Researcher: The target is a bacterial PIN domain-containing protein: MIGVDTNLLVRYLAQDDTTQSPLASQIIDGFTPEAPGYISQVVLVETVRVLTRSYRMSREAVASVIETLLRAREIVVDRADAGYLALATYRATKADFSDALIAHGGLLAGCTETLTFDKLAADHAGMRLVSP

The starting antibody Fv, numbered sequentially along each chain, is: VH: QVQLVQSGAEVKKPGSSVKVSCKASGGTFSNYPYNWVRQAPGQGLEWMGGIDVKFNIANYAQKFQGRVTITADKSTSTAYMELSSLRSEDTAVYYCARNGDTRTGLGFAMEVWGQGTTVTVSS VL: QSVLTQPPSASGTPGQRVTISCSGSSSNFGRLSINWYQQLPGTAPKLLIYDNNKRHSGVPDRFSGSKSGTSASLAISGLQSEDEADYYCAAPLDFLVNFVFGGGIKLTVL

Modeller: All structures and outcomes discussed here are computed predictions, not measurements.

Researcher: What does heavy R103S do in the first round?

Modeller: It is expected to reduce affinity. In CDR-H3, the arginine rests against target S25 and Q26, with a backbone hydrogen bond to Q26. Serine probably offers too little surface to that helix, though the variant cannot be placed reliably. The starting design remains the template, the best so far.

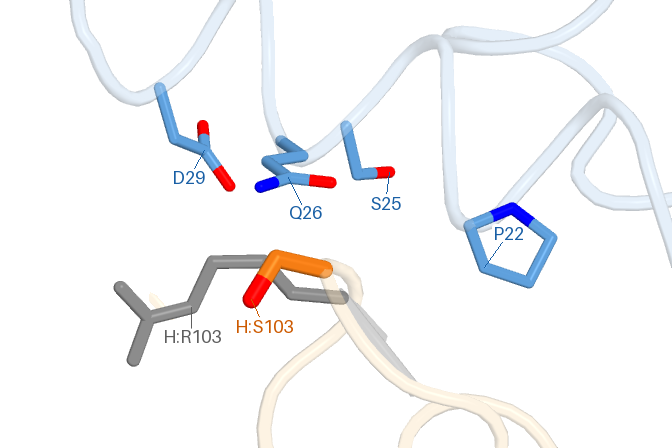
Heavy R103S near target S25 and Q26, with the old side chain gray, the new one orange and target residues blue. These views use one predicted model apiece and draw its polar contacts as dashes; only those that persist from model to model count as bonds in the text.

Researcher: And its neighbour, heavy T102L?

Modeller: Predicted affinity is essentially unchanged. Threonine has a backbone hydrogen bond to target S25, whereas leucine leans on target Q15. One contact may offset the other, and the template keeps threonine.

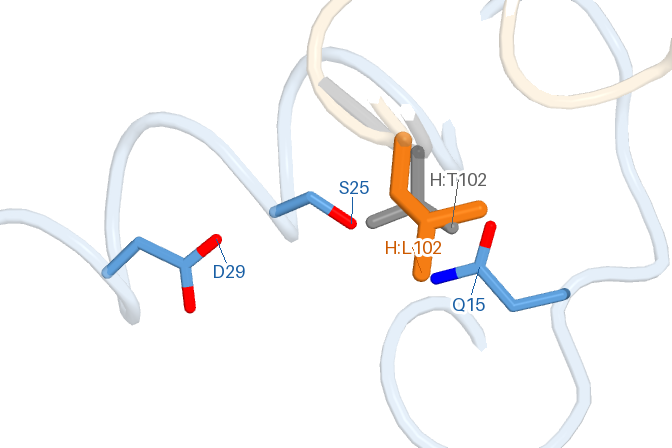
Heavy T102L with target Q15, S25 and D29.

Researcher: What about light P92K, in CDR-L3?

Modeller: Predicted affinity increases. Proline has no consistent contact with the target, while lysine hydrogen bonds to the backbone of target Q15. Its length and its ability to donate a hydrogen bond plausibly explain the gain. Light K92 joins the template.

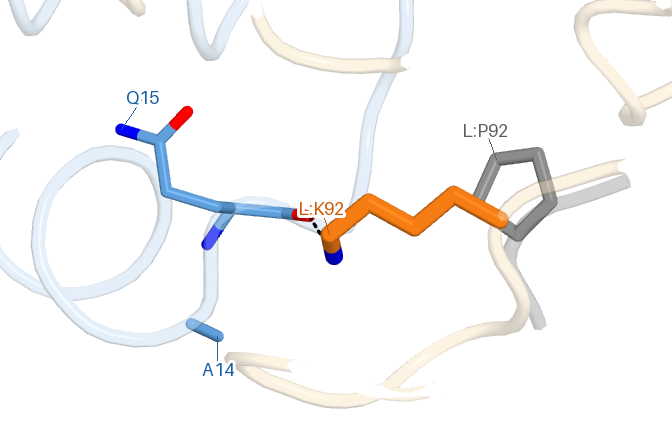
Light P92K beside target A14 and Q15.

Researcher: How does heavy K54I+F55H fare?

Modeller: It is a far poorer predicted binder and is dropped. In the template's CDR-H2, heavy K54 hydrogen bonds to target Y12 and forms a salt bridge with target D29, while heavy F55 nestles against target Y12, L13, V65 and T68. Isoleucine cannot make those polar bonds, and histidine probably suits the largely nonpolar patch less well. The variant has no dependable modelled position, and neither substitution can be blamed alone.

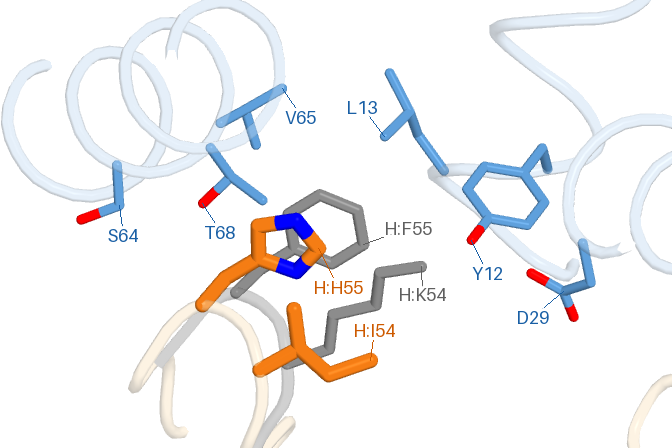
Heavy K54I+F55H laid onto the template's pose, with target Y12, L13, D29, V65 and T68.

Researcher: What happens with heavy F108L, in CDR-H3?

Modeller: Predicted affinity decreases. Phenylalanine spreads across target Q15, D17, T18, S21 and P22, where a loop meets a helix. Leucine reaches only Q15 and T18. Light K92 adds packing against target Q15 and a hydrogen bond to the backbone of target A14, but these apparently cannot make up for the broad ring. Phenylalanine stays.

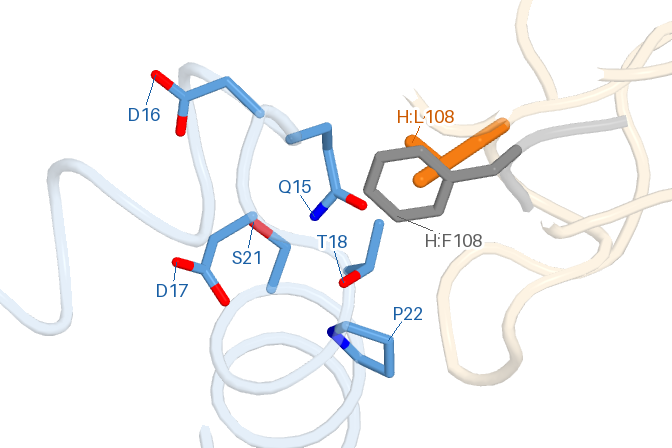
Heavy F108L with target Q15, D17, T18, S21 and P22.

Researcher: The next round is heavy I57V + light L96I. What is the result?

Modeller: The pair is expected to enhance affinity. In CDR-H2, heavy I57 touches target A61, and valine touches both A61 and M57. Light I96 retains leucine's contacts with target L13 and A14 and also reaches M57, although the main-chain hydrogen bond with A14 disappears. A better nonpolar fit around target M57 may be responsible, but the two effects cannot be separated. Both substitutions enter the template.

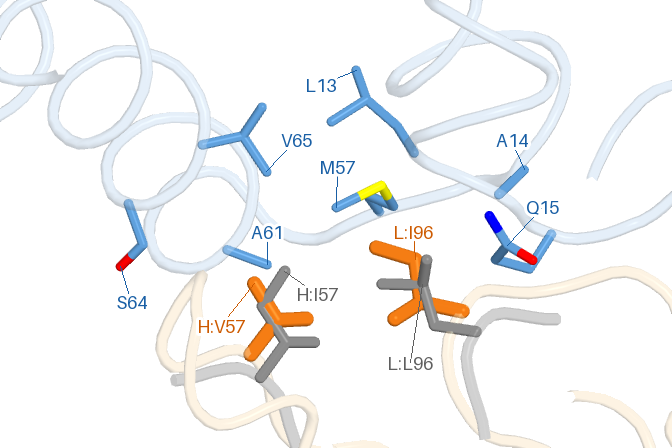
Heavy I57V + light L96I around target L13, A14, M57 and A61.

Researcher: And heavy N56D?

Modeller: It is about as good a predicted binder as the template. Either side chain only grazes target S64, so the added charge in CDR-H2 probably has little to interact with. Light I96 loses contact with target L13, at no evident cost. The template keeps asparagine.

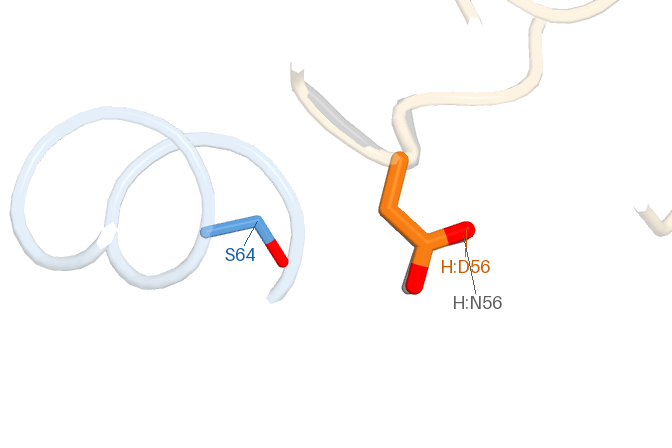
Heavy N56D beside target S64.

Researcher: What does heavy R103S do on the current template?

Modeller: Predicted affinity decreases again. This time serine is seen to keep the backbone hydrogen bond and contact with target Q26, but it misses target S25. Light F95 also loses contact with target Y55. This suggests that the long arginine side chain contributes beyond the backbone bond, and it is retained.

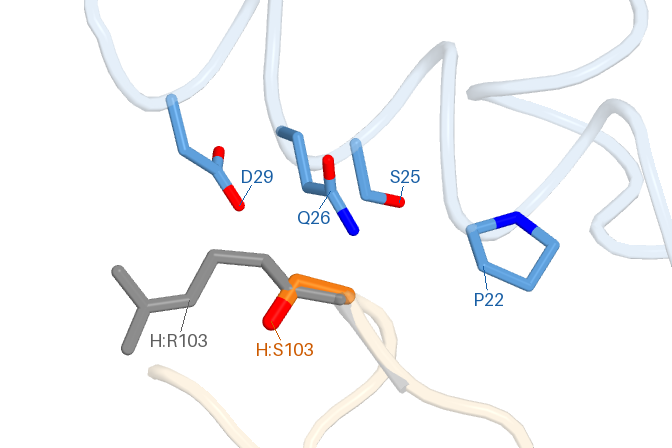
Heavy R103S with target P22, S25, Q26 and D29.

Researcher: How about heavy F108T + light D51R?

Modeller: That is expected to reduce affinity greatly. Threonine merely brushes target Q15, leaving the ring's patch largely uncovered. In CDR-L2, arginine hydrogen bonds to the backbone of target T18, where aspartate had no stable contact. The antibody also shifts, breaking the heavy K54 salt bridge to target D29, the heavy F55 contact with target Y12 and the heavy T102 backbone hydrogen bond to target S25. Either substitution could drive that movement, and neither is kept.

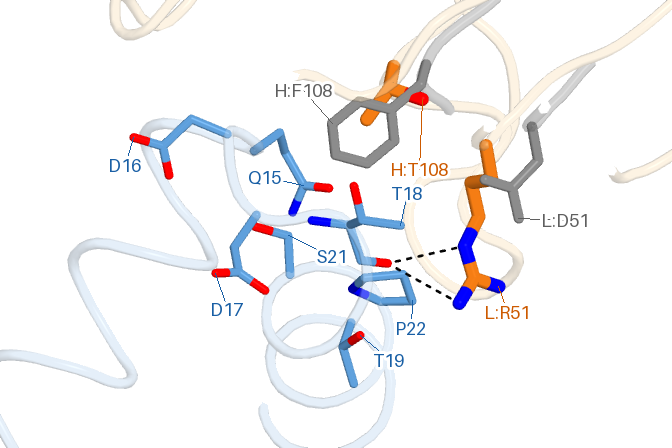
Heavy F108T + light D51R near target Q15, D17, T18 and P22.

Researcher: What comes of heavy F108N + light F95T?

Modeller: It is a poorer predicted binder. Asparagine trades the ring's broad packing for a hydrogen bond to the backbone of target Q15, while light K92 loses its own bond there. In CDR-L3, light F95 lies against target Y55 and M57, whereas threonine meets A14 and Y55. Heavy T102 gains a hydrogen bond to target S25. The new polar bonds seem insufficient to replace the aromatic surfaces, though each substitution's share is unclear. The template stands.

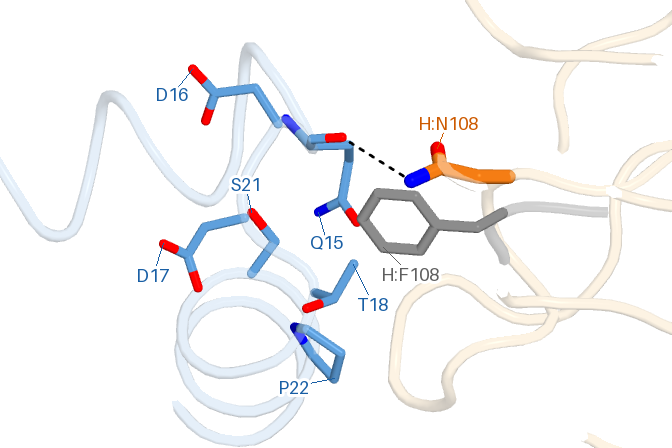
Heavy F108N with target Q15, D17, T18, S21 and P22.

Researcher: And light I96M?

Modeller: Predicted affinity increases, and methionine goes into the template. Isoleucine touches target L13, A14 and M57, while methionine touches only L13, so the contacts do not explain the gain. A flexible, unbranched chain might settle there with less strain, but that is conjecture.

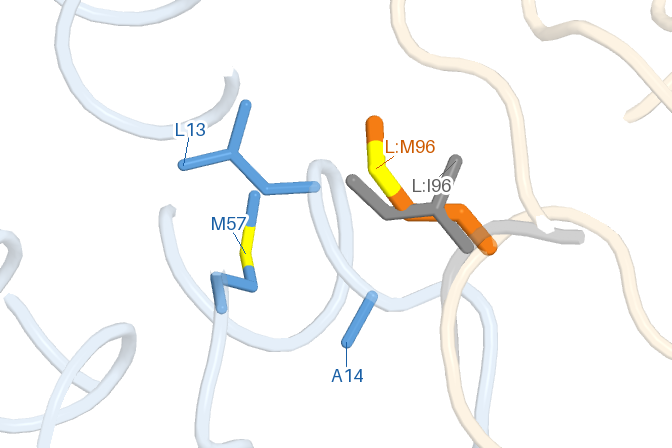
Light I96M near target L13, A14 and M57.

Researcher: What does light M96L give?

Modeller: A poorer predicted binder, so methionine remains. Leucine restores the main-chain hydrogen bond with target A14, and light F95 gains contact with A14, but methionine's packing against target L13 is gone. Since isoleucine also touches L13, the way methionine fits may matter more than the contact itself.

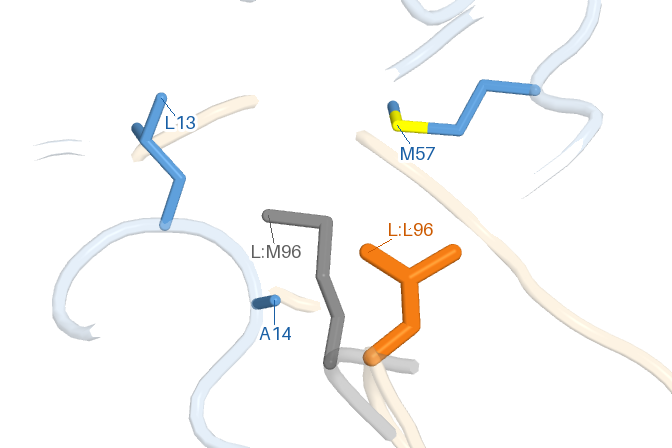
Light M96L with target L13, A14 and M57.

Researcher: How does the round with heavy K54Y+F108N turn out?

Modeller: Predicted affinity decreases sharply, and the template is unchanged. Tyrosine lacks the charge with which lysine pairs with target D29, and asparagine lacks the ring that covers target Q15, D17, T18, S21 and P22. Removing both plausibly undermines separate anchors, but the variant's placement is too uncertain to describe new contacts.

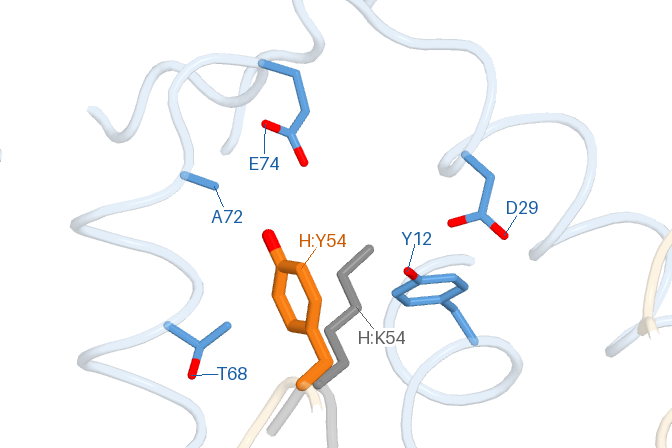
Heavy K54Y laid onto the template's pose, with target Y12, D29, T68 and E74.

Researcher: And heavy R103D?

Modeller: It is expected to reduce affinity substantially, so arginine stays. Aspartate still lies against target S25 and Q26 but loses the backbone hydrogen bond to Q26. It also brings negative charge near target D29, and repulsion may explain why the penalty is larger than with serine.

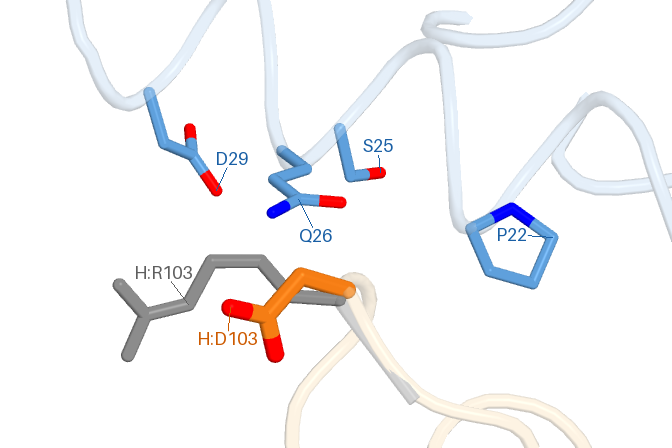
Heavy R103D near target S25, Q26 and D29.

Researcher: Which design is best overall?

Modeller: The one carrying heavy I57V + light P92K + light L96M relative to the start, which makes it a far better predicted binder. Its sequence is: VH: QVQLVQSGAEVKKPGSSVKVSCKASGGTFSNYPYNWVRQAPGQGLEWMGGIDVKFNVANYAQKFQGRVTITADKSTSTAYMELSSLRSEDTAVYYCARNGDTRTGLGFAMEVWGQGTTVTVSS VL: QSVLTQPPSASGTPGQRVTISCSGSSSNFGRLSINWYQQLPGTAPKLLIYDNNKRHSGVPDRFSGSKSGTSASLAISGLQSEDEADYYCAAKLDFMVNFVFGGGIKLTVL

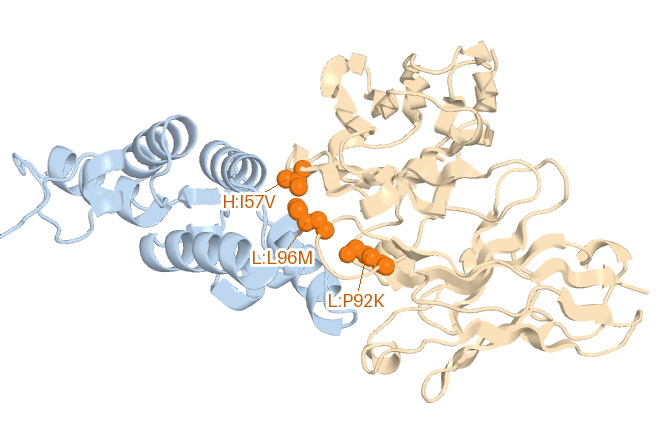
The whole final complex, with the target pale blue, the binder pale orange and side chains that differ from the start as orange spheres.

Researcher: What does this target want from a binder?

Modeller: The predictions favor a broad aromatic ring at heavy 108, over the target's loop and helix from Q15 to P22, and a long, positive arginine at heavy 103 against target S25 and Q26. They also favor keeping heavy K54 beside target Y12 and D29, heavy F55 on the patch around target L13 and V65, and light F95 on target M57, although the evidence for these comes from paired substitutions.

Around that core, they favor lysine at light 92 to reach the backbone of target Q15, and methionine at light 96 against target L13. A small nonpolar valine at heavy 57 fits beside target A61, with its individual benefit unresolved. Heavy 56 and 102 tolerate the substitutions tried.

For predicted affinity, avoid smaller or polar replacements for the aromatic residues, loss of the positive charge facing target D29, and especially aspartate at heavy 103. An added hydrogen bond is no assurance of a gain when packing is lost with it.